User: The target is a DUF177 domain-containing protein from Chloroflexota.

Target sequence: MYYNVSSLNNEKIGSNREWFIDSVNLKYSDLGLVQIKSGNFKLIKTDKGVWVVGSLKIVINMDCIRCLSQLDVCMDINIDEEYRYDYFTDDKFDDNFIIDDSNHLSLKECLREYIFVTSPMKPVCNKICKL

Starting minibinder: MRRYRRVRLFLQDPDGRIIKRGVADRPPPEALREFLRRNLGREPPRPLARLFQGDPDFPFARLIDLGRRRYALRRPFDGHYVAVIYRRQ

The two are predicted to dock like this:
Amino acid sequence: MYYNVSSLNNEKIGSNREWFIDSVNLKYSDLGLVQIKSGNFKLIKTDKGVWVVGSLKIVINMDCIRCLSQLDVCMDINIDEEYRYDYFTDDKFDDNFIIDDSNHLSLKECLREYIFVTSPMKPVCNKICKL
Amino acid sequence: MRRYRRVRLFLQDPDGRIIKRGVADRPPPEALREFLRRNLGREPPRPLARLFQGDPDFPFARLIDLGRRRYALRRPFDGHYVAVIYRRQ
Repeated sequence: MYYNVSSLNNEKIGSNREWFIDSVNLKYSDLGLVQIKSGNFKLIKTDKGVWVVGSLKIVINMDCIRCLSQLDVCMDINIDEEYRYDYFTDDKFDDNFIIDDSNHLSLKECLREYIFVTSPMKPVCNKICKL
Repeated sequence: MRRYRRVRLFLQDPDGRIIKRGVADRPPPEALREFLRRNLGREPPRPLARLFQGDPDFPFARLIDLGRRRYALRRPFDGHYVAVIYRRQ
């Protein structure tokens, strides 16, 4: 899931764009299918890149730890991360948060990390998604 | 403007919702200790380094291998959950 931030390149620090997501699916080799039901982000120009602040409503599939049946888990994820243009990074900067030479940033790996730290540690059948 | 660093920290309510965030440019055990002090007013009762060395104290803590030398530590602490995302050299 890529976003072109070229429109911010000529703007003042603190300039922003709002960005809405409606019904997008992502596949991960380890998480499987992740359904993004909705999302709303603000993209804010910083001195070295773009600050991404927003929220996502997602559905993932997990196995119930009691009966091992499949269940859908609804999650509200709040992202707050700073991306940097490639020329402001060094070899120790996190490459998941780099804006590439085409002025695209990707939320895919960022979202994967948030899912791993936000998902239920003990999923059970009574966590049915109510969206 | 939020300052970004290599170690990312999250304080979560019992439902997993993020209620506080931190970023630090220091070793993960020291970063976590400062984060807990700042946000909960608590000193951990002992050194935290063993959690990041893969101590098998399950279900007390969970160390998640994210690939590409990235790790997430999650554990309950003081009626909350804490999560730390970090990279090894």

Model: Every structure and binding outcome here is computed rather than measured.

User: Would the R70H mutant outcompete the starting binder?

Model: No, it is predicted to lose. Arg70, on binder strand 4, forms salt bridges with the target's Asp94 and Glu113. Histidine hydrogen-bonds to Asp94 and touches Asn96, but is probably too short and too weakly charged to bridge the acids.

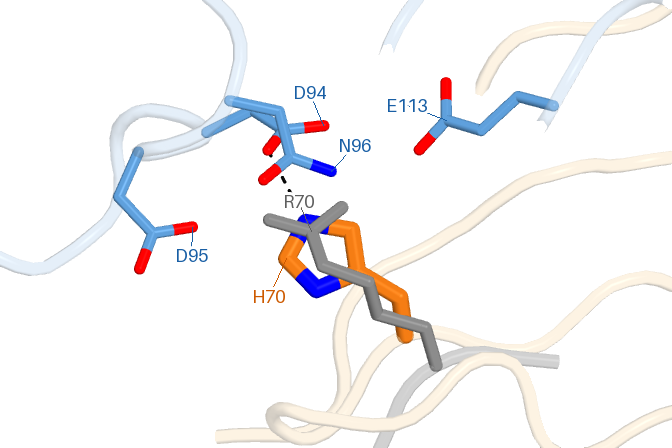
R70H near target Asp94, Asn96 and Glu113, with the old side chain gray, the new one orange and target residues blue. In every panel, a dashed line is a polar contact in that particular model; some don't hold up in repeat predictions, and the text doesn't count them.

User: Does R21D impair binding?

Model: Yes, severely, in the prediction. Arg21, on binder strand 2, hydrogen-bonds to the backbone of target Asn78 and lies against Asp80. The mutant has no reliable pose, but aspartate cannot donate that bond and would likely repel Asp80.

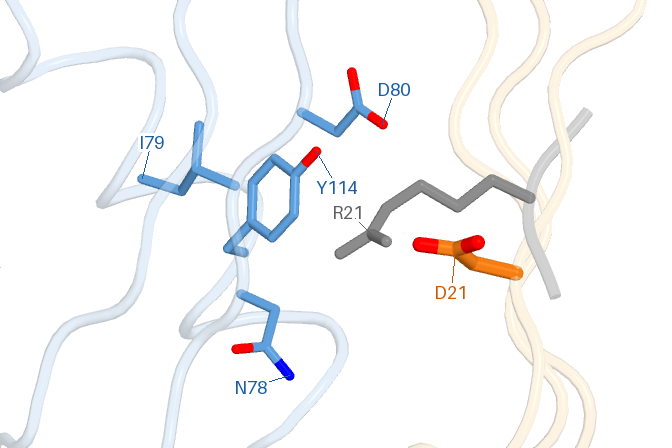
R21D with target Asn78, Asp80 and Tyr114.

User: Should I prioritize R74Y?

Model: No, predicted binding falls sharply. From binder strand 4, Arg74 hydrogen-bonds to the backbone of target Val117 and Ser119 and rests against Val117, Thr118 and Met121. Tyrosine makes no lasting contact, apparently unable to replace arginine where the target's helix ends.

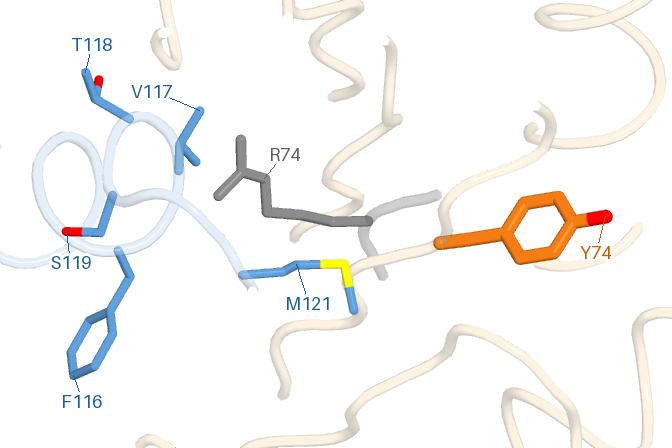
R74Y with target Val117, Thr118, Ser119 and Met121.

User: Is R70Y better, worse or a tie?

Model: Much worse, as modelled, with no dependable pose. Like histidine, tyrosine lacks arginine's firm positive charge, which suggests that target Asp94 and Glu113 need a cation here.

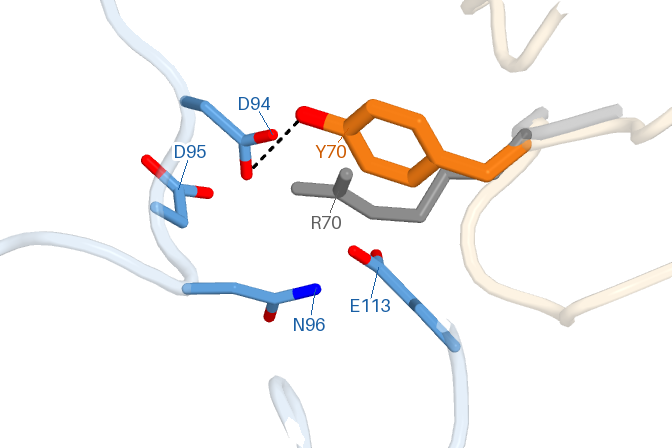
R70Y with target Asp94, Asn96 and Glu113.

User: Where does R6Q land relative to the incumbent, the best design so far?

Model: Below it, by prediction. Arg6, in a binder loop, only grazes target Lys92. Glutamine settles against target Phe93, while binder Arg62 loses contact with target Met121. Removing positive charge near an acidic target loop may matter, but the contacts give no clear cause.

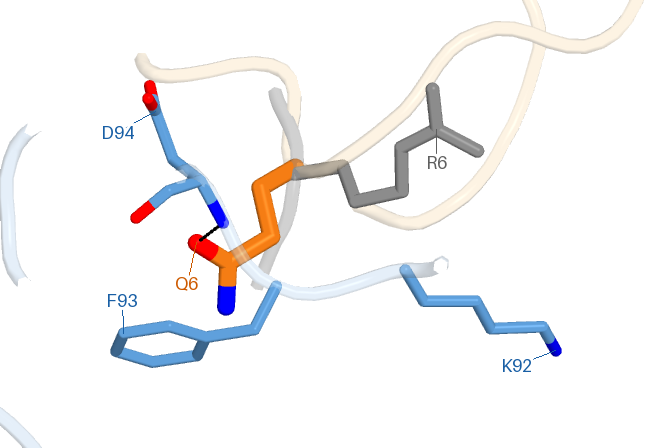
R6Q with target Lys92, Phe93 and Asp94.

User: How would you rate R8K?

Model: Most likely harmful to predicted binding. Arg8, on binder strand 1, pairs with target Glu81 and Glu113 and lies against Phe97. Lysine keeps the salt bridges but loses Phe97, so arginine's flat guanidinium group seems to offer something beyond charge.

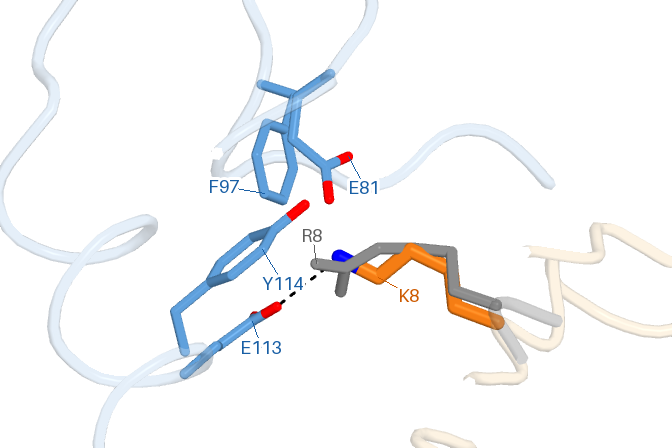
R8K with target Glu81, Phe97 and Glu113.

User: Would G16F outcompete the incumbent?

Model: No, it is expected to lose badly. Gly16, in a binder loop, just brushes target Thr118. The mutant cannot be placed reliably; phenylalanine may crowd the target or strain a turn that needs glycine's flexibility.

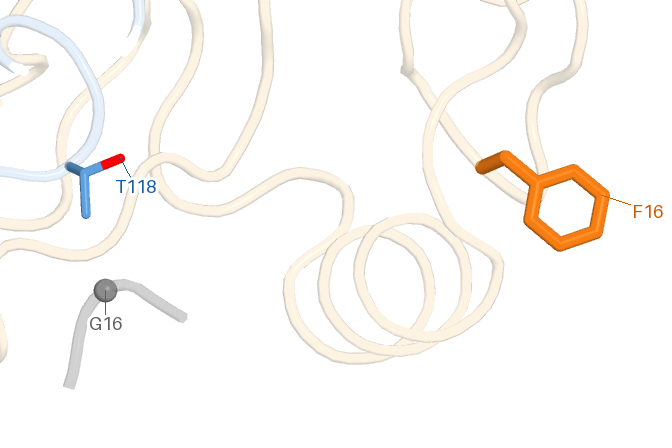
G16F laid onto the earlier design's pose, beside target Thr118.

User: Does R74E weaken binding?

Model: Yes, predicted binding drops steeply, and no convincing pose emerges. Glutamate cannot donate hydrogen bonds to the backbone oxygens of target Val117 and Ser119. Together with the tyrosine result, this suggests a need for a long, positive donor.

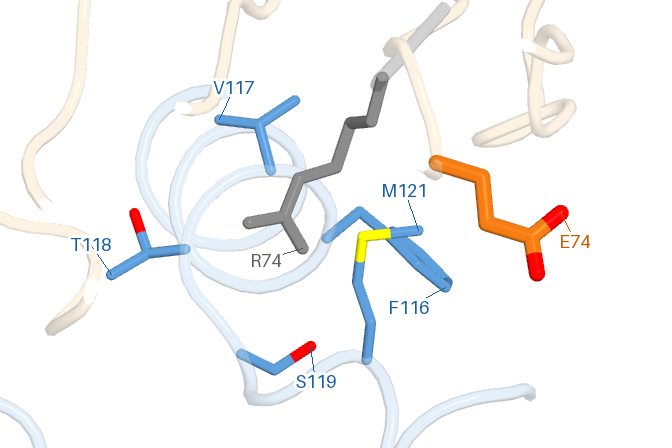
R74E laid onto the earlier design's pose, with target Val117, Ser119 and Met121.

User: Is Y4F worth prioritizing?

Model: Not particularly; predicted binding is about the same. Neither residue at this binder loop position holds a contact with the target. Binder Arg68 loses its salt bridge to target Asp95, which therefore looks dispensable. The starting design remains the incumbent.

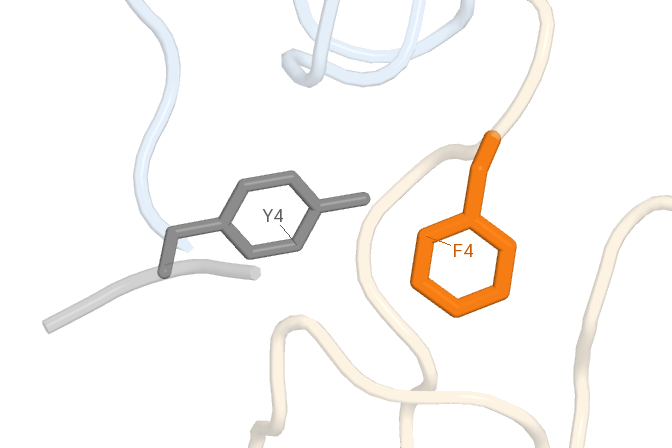
Y4F with the old binder laid onto the new pose, and no target residue close enough to draw.

User: Tag L66D as better, worse or a tie.

Model: Worse, by a wide predicted margin. On binder strand 3, Leu66 packs against target Phe116, and its backbone hydrogen-bonds to Arg112. The mutant's pose is uncertain, but aspartate would plausibly trade hydrophobic packing for an unwelcome charge near target Glu113.

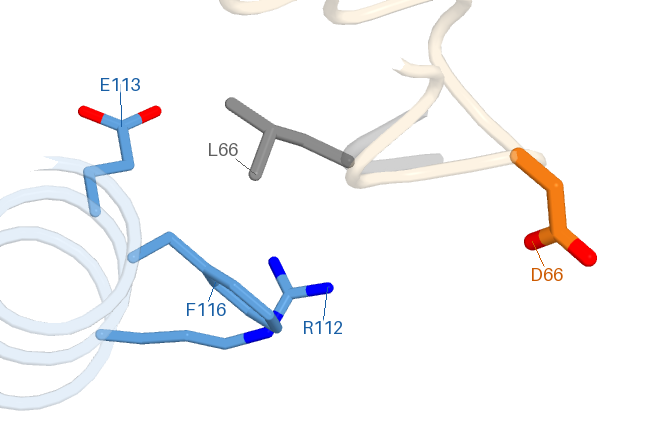
L66D laid onto the earlier design's pose, with target Arg112, Glu113 and Phe116.

User: Where does R87E fall against the incumbent?

Model: Below it, in the model. Arg87, on binder strand 5, hydrogen-bonds to the backbone of target Lys92 and Phe93 and touches Asp94. Glutamate keeps none of this, probably repelled by the acidic loop. Binder Arg5 and Arg6 pick up contacts with that loop, apparently without making up the loss.

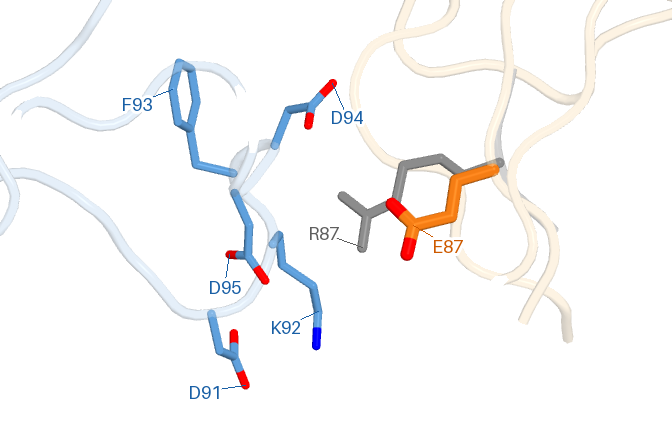
R87E with target Lys92, Phe93, Asp94 and Asp95.

User: How does R8Y rate?

Model: Very harmful, the prediction suggests, leaving no trustworthy pose. Tyrosine might pack against target Phe97, but it cannot form salt bridges with Glu81 and Glu113. Lysine costs less, so charge seems the main requirement and shape the second.

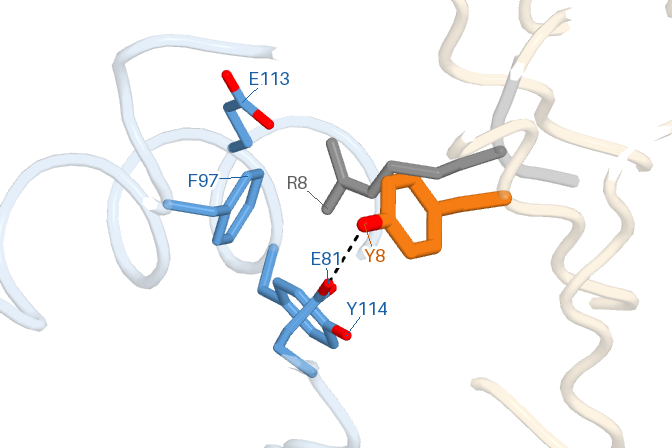
R8Y with target Glu81, Phe97 and Glu113.

User: Would P45R beat the incumbent?

Model: Yes, it is predicted to, and it becomes the new incumbent. Neither proline nor arginine in this binder loop steadily touches the target, though binder Arg21 gains a hydrogen bond to target Tyr114. The effect is presumably indirect, perhaps through loop shape or attraction to the acidic target.

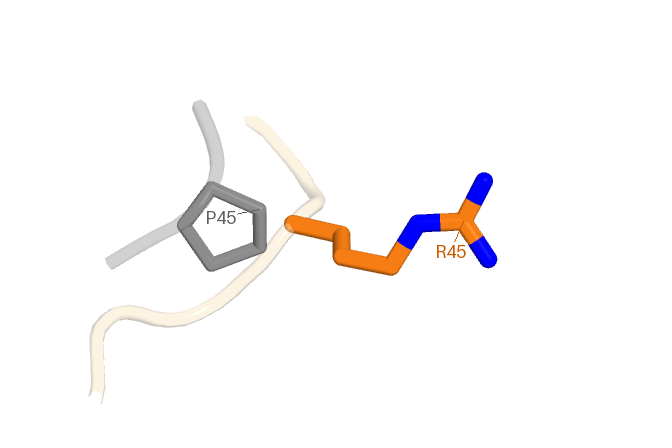
P45R, with no target residue close enough to draw.

User: Does adding I64R impair binding?

Model: Yes, modelled binding is impaired. Ile64, on binder strand 3, packs against target Phe116. Arginine still reaches that ring, but a branched hydrophobic side chain probably suits it better. Among other shifts, binder Arg62 leaves target Met121, and binder Arg87 loses its bond to target Lys92.

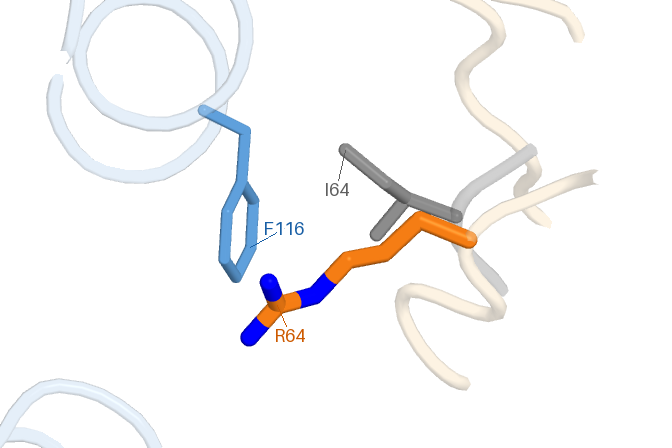
I64R with target Phe116.

User: Should R75N be a priority?

Model: No, expected binding falls a long way, and the pose becomes unreliable. Arg75, on binder strand 4, has no stable target contact, so the contacts do not explain this. Asparagine, a poor strand former, might unsettle the neighboring Arg74.

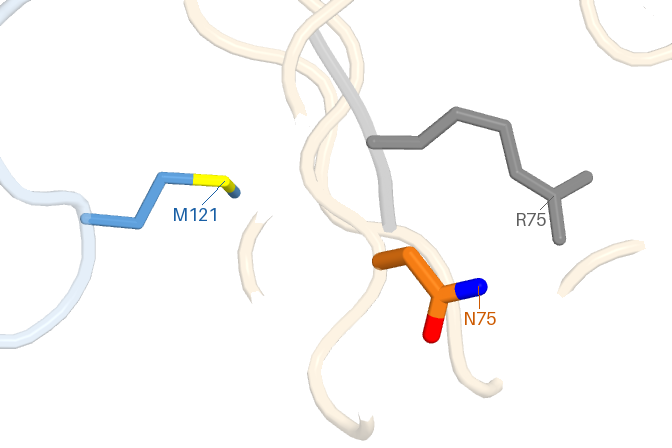
R75N laid onto the earlier design's pose, with target Met121.

User: Better, worse or a tie for F60E?

Model: Better, as predicted, so the incumbent now carries P45R/F60E. Phenylalanine and glutamate in this binder loop both only skim target Met121, leaving the gain unexplained by contacts.

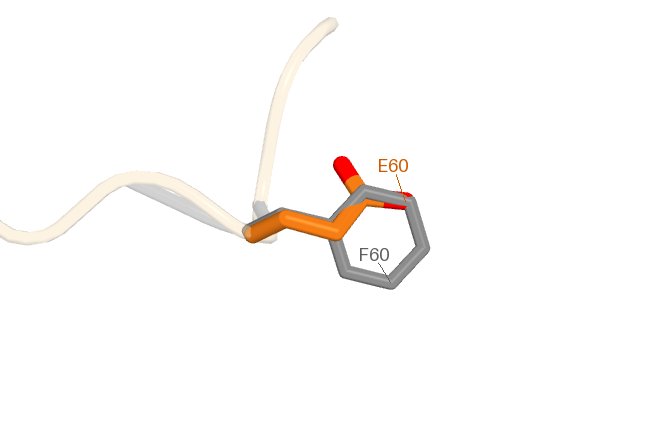
F60E, with no target residue close enough to draw.

User: Where does Q12L land?

Model: Below the incumbent, by prediction. Gln12, on binder strand 1, hydrogen-bonds to the backbone of target Val117. Leucine instead packs against Val117 and Thr118, while binder Arg62, Arg74 and Arg87 lose packing contacts. The hydrogen bond seems worth more than the added hydrophobic contact.

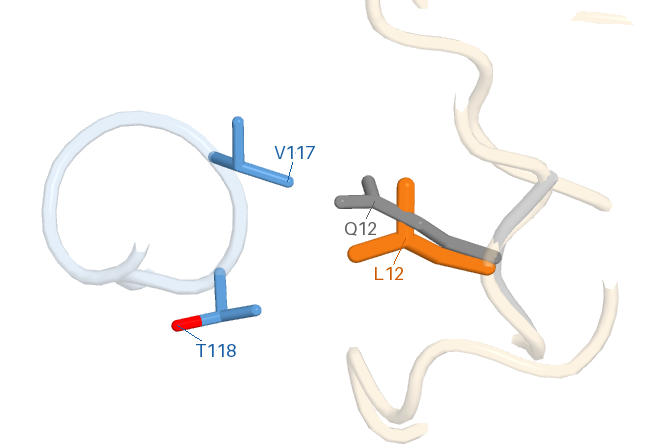
Q12L with target Val117 and Thr118.

User: Which design is best overall, and what does this target want?

Model: The best predicted binder is the P45R/F60E mutant, whose interface is modelled with confidence.

Final sequence: MRRYRRVRLFLQDPDGRIIKRGVADRPPPEALREFLRRNLGREPRRPLARLFQGDPDFPEARLIDLGRRRYALRRPFDGHYVAVIYRRQ

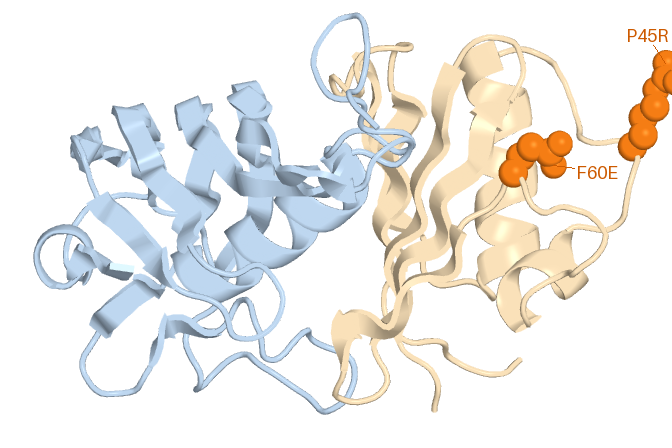
The whole final complex, with the target pale blue, the binder pale orange and the side chains that differ from the start as orange spheres.

The predictions favor binder arginines facing the target's acids and exposed backbone: Arg8 at Glu81, Glu113 and Phe97; Arg70 at Asp94 and Glu113; Arg21 at Asn78, Asp80 and Tyr114; Arg87 at Lys92 to Asp94; and Arg74 at the helix end, where binder Gln12 also donates a hydrogen bond.

Along the target's helix, they favor hydrophobic side chains, with binder Ile64 and Leu66 on Phe116. Binder Phe10 and Ile18 also cover target Tyr114, and Ala83 and Ile85 cover Val117, though these are untested.

They disfavor acids or aromatics in place of the interface arginines, charge against target Phe116, and bulk at binder Gly16. Binder Arg6 and Arg75 appear worth keeping despite little contact. Both predicted gains come from loops with little or no target contact, so the favored approach is to preserve the binding face and explore around it.